# A nanobody interface on a Blautia HNH domain-containing protein

A lysine projects from a helix of the target, an HNH domain-containing protein from Blautia, offering a binder both a charged tip and a hydrocarbon stem. The binder is a nanobody (VHH), and its variants are compared in turn with the incumbent, the best design so far. All structures and binding changes are computed by a model, not measured.

Target sequence: MKKRVKKQKSILQDQSCKQCYLCMLMEGDYREKLVEDHHIYFGKPNRQKSEINGFKVNLCPRHHRDGKEAVHNNRENDLILKKLCQQEYEKTHTREDFVRIIGKSYIGGGFKKP

Starting nanobody: EVQLLESGGGEVQPGGSLRLSCAASGFTFDDVVMSWYRQAPGKQREWVSIIVPDGFASYAESVKGRFTISRDNAKNTLYLQMSSLRAEDTAVYYCARIDVRRSPSGPYIIRYYWGQGTLVTVKP

Here is the predicted structure of the unmutated complex.
């Protein structure tokens, strides 16, 4: 028996447009460039859950894996994406639905950090 | 209808501090992403910092450790606390609202609304 998981399009971005989500969000740079598919909640089992639920964006290498601004090397940029993705999901779903899928909430605890 | 009004700019000596404010109106402030940008004469507009609705922030490398972005959702106000200012920080600073829209609905999924700017001059 073959398990076929229905894939969702990104809830954050039209990924057929080859723009880096963080270049757009943080730098206002809408130019097309080489991009890689980034699963926002990565690692097991969350990479699969990200694919299934459309929790993914295009990132250029600088923002994906290479250097100080890359989400894999920069916890701040990683958390920005996780929080924005959860906020978008919760426009049509509950916090409890999100936690059931991903295992935790990235939103909460108020506004901090001077 | 969307209005962003920056204030707090001025002249400071190197090593000094300033606090910028951005008063927001015409929209629900609590659930939007806010950001600071700056533009020095003859240069492109440069991202400085971003803050998400729950107060979590990220910074450009050139300002990390020296600048602190914050928001007061009750007052609809965004702040930028700048310290250890340097000559290269001289610029017009802009407050920005960033709309993060649902995909896959078309070509402009992130949209910026800009304030008028406030000038910060760090004396030589």
């Amino acid at each position: 028996m073959k398990k076929r998981v229905k894939k969702q399009k990104s809830i954050l971005q039209d990924q057929s447009c080859k723009q880096c989500y963080l270049c757009m969000l943080m730098e206002g740079d809408y130019r097309e460039k080489l991009v890689e598919d980034h699963h926002i909640y990565f690692g097991k089992p969350n990479r699969q859950k990200s694919e299934i639920n459309g929790f993914k964006v295009n990132l250029c290498p600088r923002h994906h894996r290479d250097g100080k601004e890359a989400v894999h090397n920069n916890r701040e940029n990683d958390l920005i994406l996780k929080k924005l993705c959860q906020q978008e999901y919760e426009k049509t779903h509950t916090r409890e639905d999100f936690v059931r899928i991903i295992g935790k909430s990235y939103i909460g605890g108020g506004f901090k950090k001077p | 209808e969307v209005q962003l009004l920056e204030s707090g700019g001025g002249e400071v000596q190197p090593g000094g501090s300033l606090r910028l404010s951005c008063a927001a109106s015409g929209f629900t402030f609590d659930d939007v992403v806010m950001s600071w940008y700056r533009q020095a004469p003859g240069k492109q507009r440069e991202w400085v910092s971003i803050i998400v609705p729950d107060g979590f922030a990220s910074y450009a490398e050139s300002v990390k450790g020296r600048f602190t972005i914050s928001r007061d959702n009750a007052k609809n106000t965004l702040y930028l606390q700048m310290s250890s200012l340097r000559a290269e920080d001289t610029a017009v600073y802009y407050c920005a609202r960033i709309d993060v829209r649902r995909s896959p609905s078309g070509p402009y999924i992130i949209r910026y609304y800009w304030g008028q700017g406030t000038l910060v001059t760090v004396k030589p």

Numbering is sequential along each chain rather than by an antibody scheme, and all mutations are in the binder.

At the start, binder Asp54 in CDR2 forms a salt bridge with that lysine, Lys83. Binder Val52 and Phe56 cover the same helix, and binder Ser58 hydrogen-bonds to target Glu76 and Asn77. The framework and CDR3 meet a second patch, between target Met24 and Tyr30.

## CDR2 on the Lys83 helix and CDR3 near Tyr30

Variant 1 carries V52T and I110V, and predicted binding is weaker. Binder Val52 rests on target Ile80 and Leu84, whereas the more polar threonine meets Lys83. The shorter Val110 gives up target Leu25 and the backbone hydrogen bond to Tyr30. Other binder residues pick up Leu84 and Leu25, apparently without making good the loss.

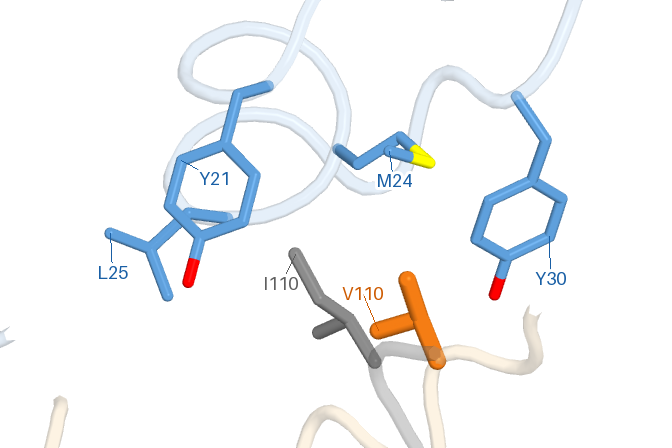
I110V, with the old side chain in gray, the new one in orange, and target Tyr21, Met24, Leu25 and Tyr30 in blue. Only one of the repeated predictions is pictured each time, with dashes for its possible hydrogen bonds; the text counts only contacts that most of the models share.

With P53M, G55T, S58N and S103T, predicted affinity falls sharply in variant 2. Binder Met53 gains packing against target Gln87 and Ile107, while neither threonine finds a lasting partner. Binder Asn58 keeps the hydrogen bond to target Asn77 but not to Glu76, and binder Asp54 separates from Lys83. These polar losses may outweigh the added packing.

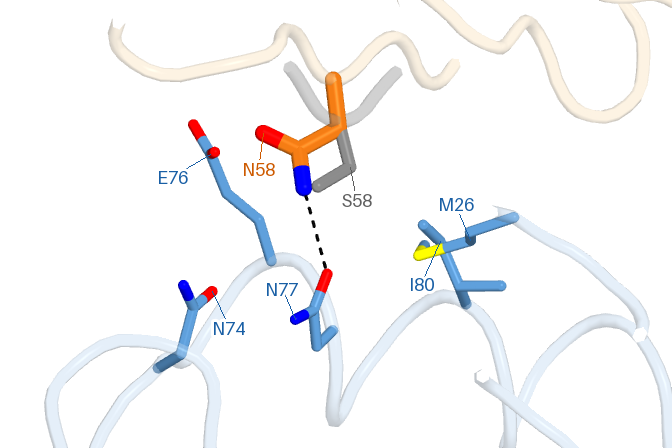
S58N beside target Glu76, Asn77 and Ile80.

Variant 3 combines D54T, F56N, R102K and I109L and is computed to be strongly unfavorable. Neutral Thr54 lies against target Ile107 and cannot form the salt bridge. Binder Phe56 spans target Glu76, Leu79, Ile80 and Lys83, but asparagine retains only Lys83, to which it hydrogen-bonds. Binder positions 102 and 109 have no persistent contacts, so lost charge and nonpolar cover in CDR2 are the likelier causes.

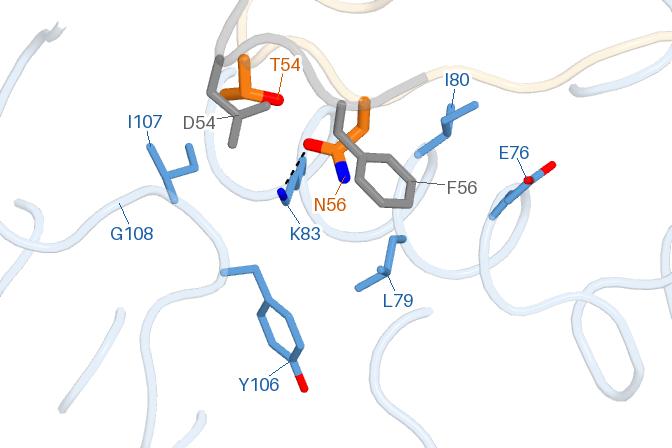
F56N and D54T with target Leu79, Ile80, Lys83 and Ile107.

Variant 4 introduces D54Y, S58N and I110F, and predicted binding is much weaker. Binder Phe110 keeps the isoleucine's contacts and adds target Tyr21. However, binder Tyr54 trades the salt bridge for packing on target Gln87 and Ile107, and Asn58 again lacks the hydrogen bond to target Glu76. Extra aromatic surface seems a poor substitute for those polar pairings.

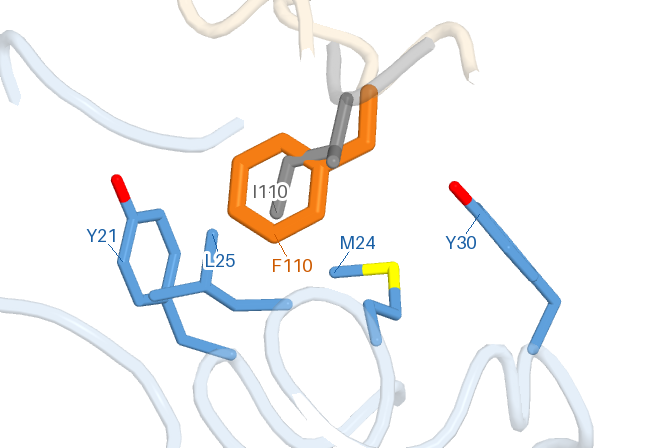
I110F among target Tyr21, Met24, Leu25 and Tyr30.

D54E and Y59L, in variant 5, are computed to be unfavorable. Binder Glu54 preserves the salt bridge and extends to target Ile107 and the Gly108 backbone, while position 59 only grazes the target with either side chain. The contacts do not explain the decline.

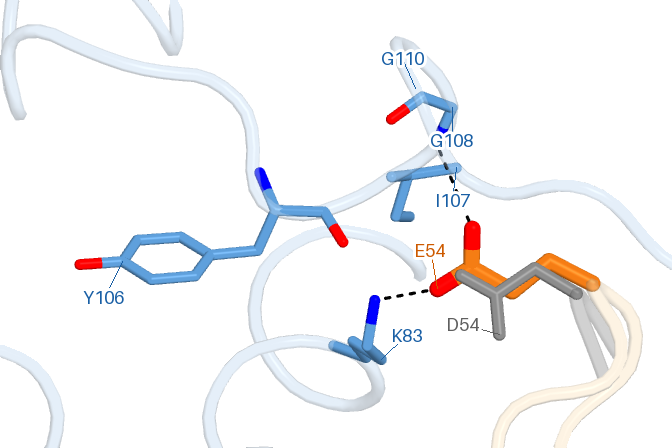
D54E near target Lys83, Ile107 and Gly108.

Variant 6 carries S58F, I110S and R111Y, and predicted affinity falls steeply. Binder Phe58 replaces the serine's hydrogen bonds with packing along the helix, the nanobody shifts, and its Val52 leaves target Ile80 and Leu84. Binder Ser110 nearly disengages, although Tyr111 reaches target Leu25 and Tyr30. A ring at 58 may be too bulky for the original placement. The starting design remains the incumbent.

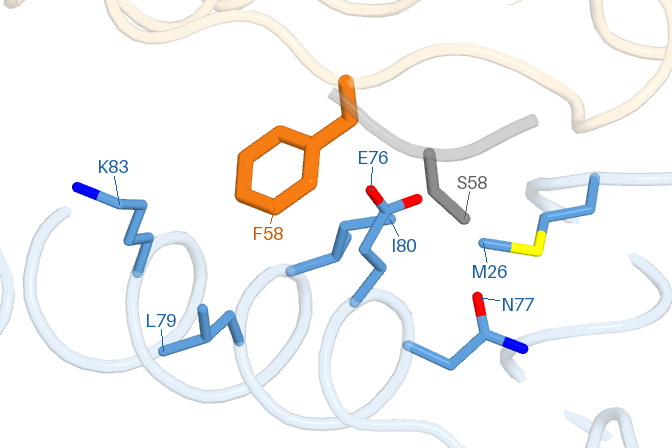
S58F against target Glu76, Asn77, Leu79, Ile80 and Lys83.

V52I, V100L, S103D and Y112F leave predicted binding essentially unchanged in variant 7, which is not kept. Binder Ile52 adds target Lys83 to the valine's contacts, Leu100 reaches target Leu84, and Asp103 has no regular partner. Lacking a hydroxyl, binder Phe112 cannot hydrogen-bond to the backbone of target Met24 and Leu25. The gains and losses may cancel.

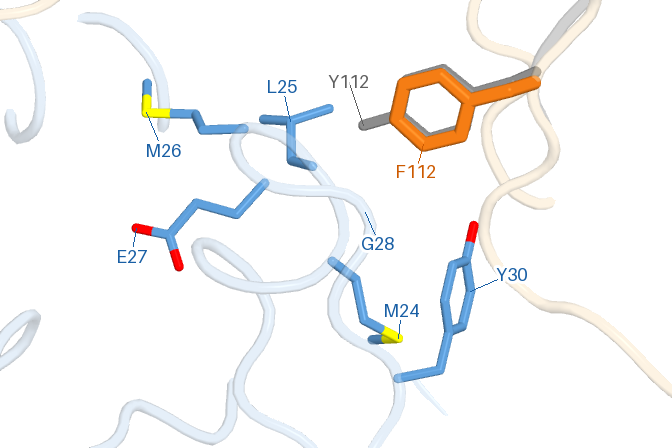
Y112F beside target Met24, Leu25, Gly28 and Tyr30.

Variant 8 combines F56L, V100L and Y112F, and predicted affinity rises. Binder Leu56 releases target Glu76 but still covers Leu79, Ile80 and Lys83, a surface suited to an aliphatic side chain. Binder Leu100 again meets target Leu84, and Phe112 loses the tyrosine's hydrogen bonds but stays on target Gly28, whose backbone now bonds to binder Tyr37. Binder Ser58 and Lys64 lose their polar links to Glu76, so these appear dispensable here. Comparison with variant 7 points toward F56L, although the two also differ at position 52. All three mutations are carried forward.

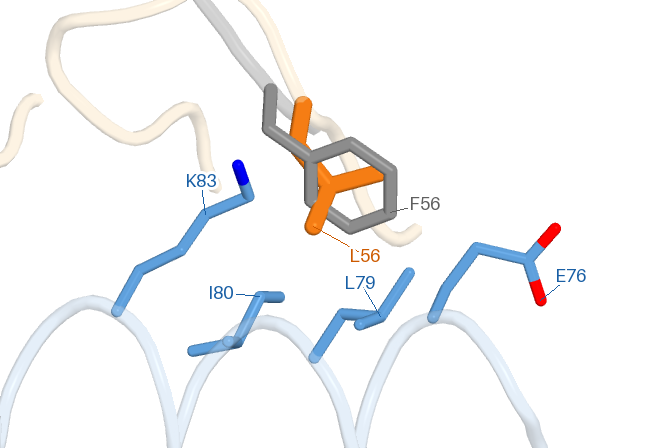
F56L over target Glu76, Leu79, Ile80 and Lys83.

With V52W and S58Y, variant 9 has far weaker predicted binding than the new incumbent. Binder Trp52 adds target Lys83 and a hydrogen bond to Gln87, while Tyr58 exchanges the bond to target Asn77 for packing. The nanobody moves, and its Tyr37 switches from the backbone of target Met26 and Gly28 to that of Leu25. The large rings plausibly gain local contact at the expense of overall fit.

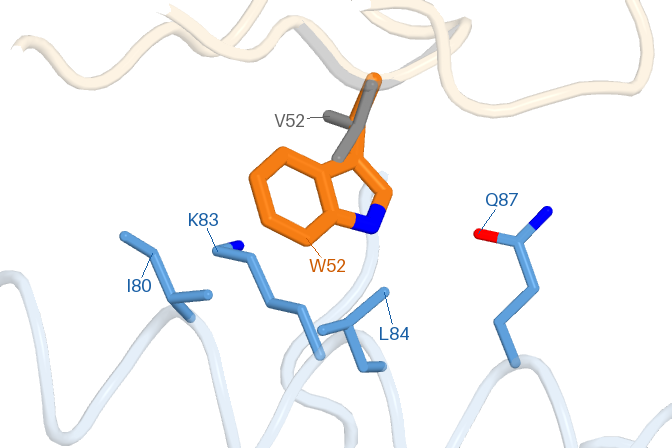
V52W with target Ile80, Lys83, Leu84 and Gln87, the old binder superposed on the new pose.

## The target's N-terminal loop and the central helical surface

Variant 10, with D31N and Y108P, is computed to be favorable. Binder residue 31 hydrogen-bonds to target Gln87 through its backbone with either side chain. Binder Tyr108 lies along target Ile11 to Gln13 and bonds to the Ser10 backbone, whereas proline sits against target Glu88. Binder Trp47 and Glu61 also gain packing on target Glu27 and Lys68, respectively. Proline may restrain CDR3 usefully, but its effect cannot be separated from the removal of charge at 31. Both mutations enter the incumbent.

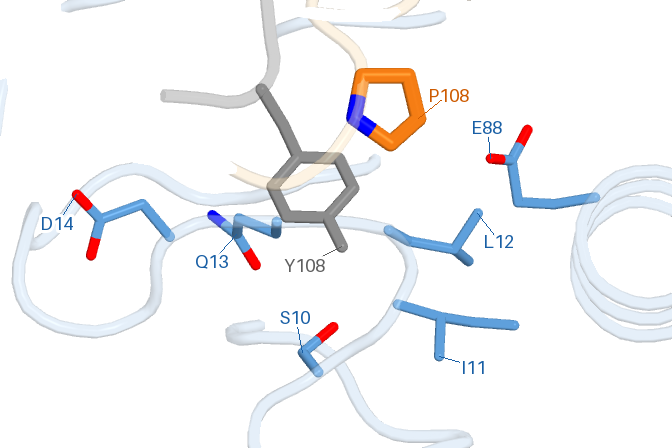
Y108P with target Ser10 to Asp14 and Glu88.

Variant 11 carries D30T, V52I, A57Y and S58F, and predicted affinity falls sharply. In the incumbent, binder Val52 touches target Ile80 and Phe111, Ser58 bonds to target Asn77, and positions 30 and 57 are marginal. The variant cannot be placed reliably, so its contacts are unknown. Earlier results with rings at 58 make S58F a suspect.

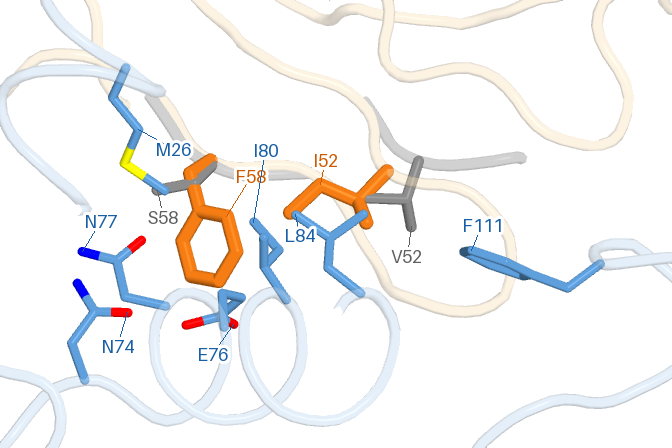
S58F and V52I near target Asn77, Ile80 and Phe111, with the variant superposed on the earlier design's pose.

D54N, S58G, I98L and I110L are computed to be highly unfavorable in variant 12, for which the model also finds no dependable arrangement. Asparagine lacks the charge that pairs with target Lys83, and glycine lacks a hydroxyl for target Asn77. The leucines alter the branching of binder Ile98, which skims target Leu25, and Ile110, which covers target Tyr21, Met24 and Leu25. Any of these could contribute.

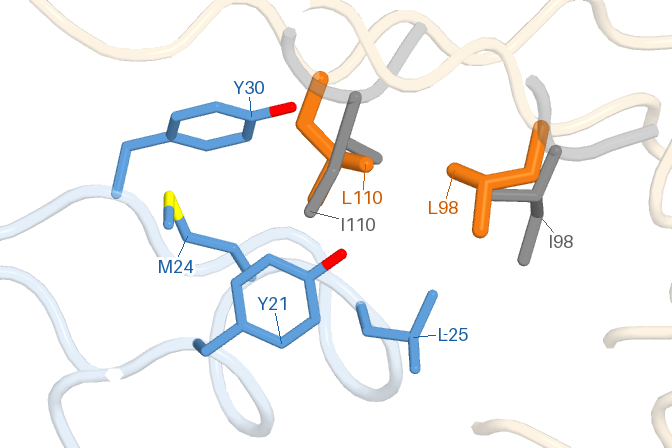
I110L and I98L with target Tyr21, Met24, Leu25 and Tyr30.

Variant 13 introduces V33I, P53I, G55D and P107R, and predicted binding is stronger. Binder Ile33 settles on target Leu84, which valine only brushes. Binder Ile53 meets target Lys83 and Ile107 in place of the proline's contact with Phe111, while Asp55 stays unengaged. At binder position 107, packing along target Leu12 to Asp14 gives way to a salt bridge with Asp14. Binder Asp54 and Arg102 also gain hydrogen bonds to the target backbone at Gly108 and Ile11, respectively. Fuller nonpolar packing and the new charge pair may both help, and all four mutations are retained.

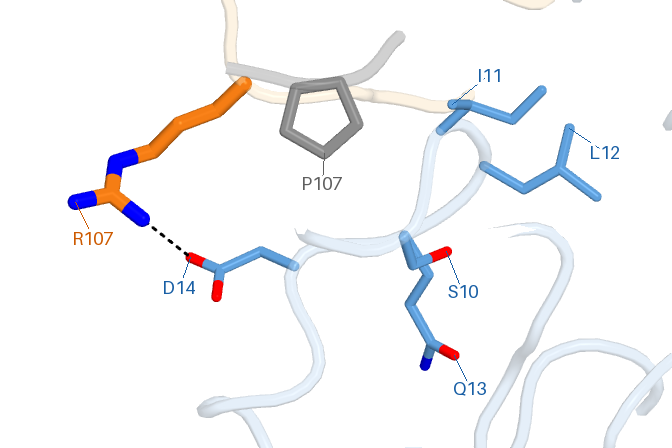
P107R beside target Leu12, Gln13 and Asp14.

## The Tyr30 edge and the surface around Lys83

With D30R, I98V, P104S and F112H, predicted affinity holds about level in variant 14, and the incumbent stands. Binder positions 30 and 104 make no sustained contact before or after, and 98 remains at the fringe of target Leu25. Binder His112 largely loses the phenylalanine's packing on target Tyr30, suggesting that this contact is not critical.

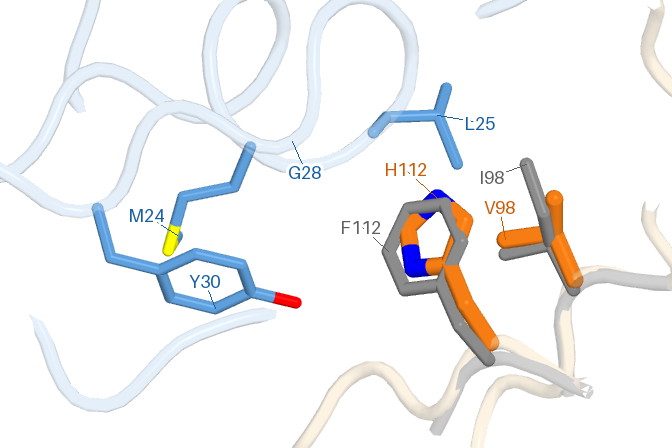
F112H and I98V near target Met24, Leu25, Gly28 and Tyr30.

Variant 15 pairs I53L with F112E, and predicted affinity falls. Binder Leu53 keeps target Lys83 and Ile107 and adds Gln87, while Glu112 hydrogen-bonds to target Tyr30 instead of packing against it. Binder Tyr37 and Leu100 lose hydrogen bonds to target Gly28 and Lys91, respectively. A carboxylate may be costly to desolvate beside this partly nonpolar patch, although the altered branching at 53 could also matter.

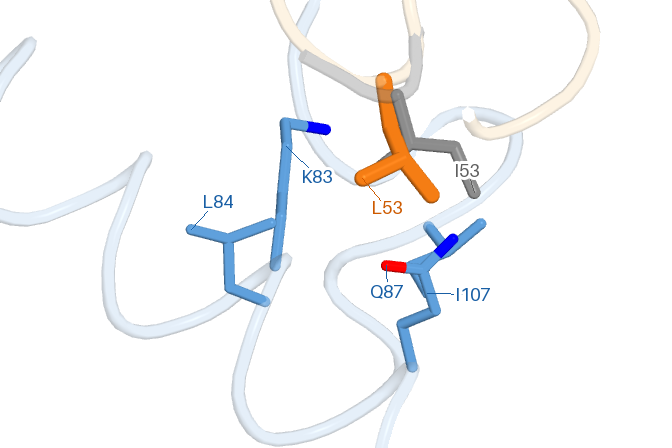
I53L among target Lys83, Leu84, Gln87 and Ile107.

Variant 16 combines D30R, V52I, I98V and S103D and is computed to be roughly neutral, so it is not adopted. Binder Ile52 again adds target Lys83 to Ile80 and Leu84, and the other mutated positions have little or no contact. Binder Ser58 loses its hydrogen bond to target Asn77, as does binder Tyr37 to target Met26. That this is tolerated suggests that serine's value at 58 may lie partly in its size.

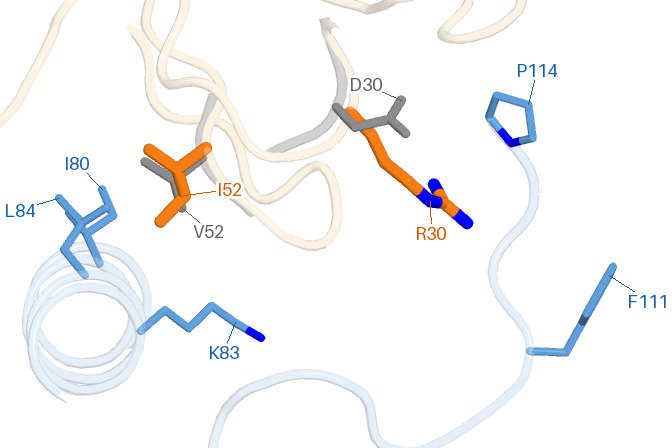
V52I and D30R with target Ile80, Lys83, Leu84, Phe111 and Pro114.

## The whole interface

The best design is variant 13, with far stronger predicted binding than the start and a confidently modelled interface. It carries D31N, V33I, P53I, G55D, F56L, V100L, P107R, Y108P and Y112F.

Final sequence: EVQLLESGGGEVQPGGSLRLSCAASGFTFDNVIMSWYRQAPGKQREWVSIIVIDDLASYAESVKGRFTISRDNAKNTLYLQMSSLRAEDTAVYYCARIDLRRSPSGRPIIRFYWGQGTLVTVKP

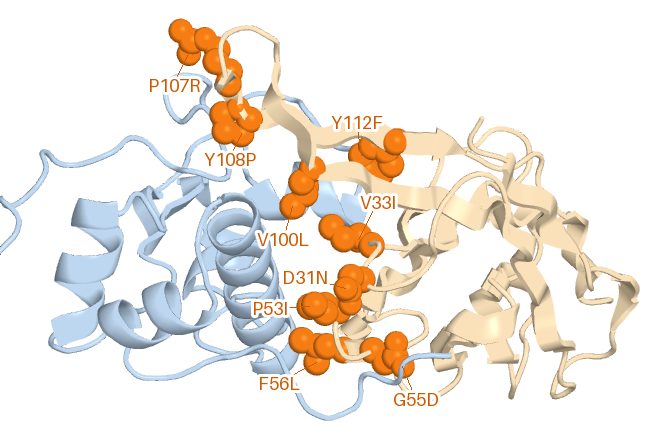
The final complex, with the target in pale blue, the binder in pale orange, and side chains that differ from the start as orange spheres.

The predictions favor medium-sized aliphatic side chains at binder positions 33, 52, 53 and 56, covering target Leu79, Ile80, Leu84, Ile107 and the stem of Lys83. Beside them, they favor aspartate at 54 to pair with the lysine, and a small, polar serine at 58 facing target Asn77. On the second patch, binder Ile50 and Ile110 supply nonpolar cover around target Leu25, while framework Tyr37 and Trp47 hydrogen-bond to the target backbone. At the periphery, the best design sets binder Pro108 against the N-terminal loop and pairs Arg107 and Arg102 with target Asp14 and Glu88.

Because every variant carries several mutations, preferences at single positions remain inferences. Predicted affinity falls in every variant that replaces binder Asp54, Ser58 or Ile110. The predictions also argue against large rings at 52 or 58, small polar residues at 52 or 56, and a carboxylate at 112. They favor modest additions of packing that leave the nanobody in place and the salt bridge to target Lys83 intact.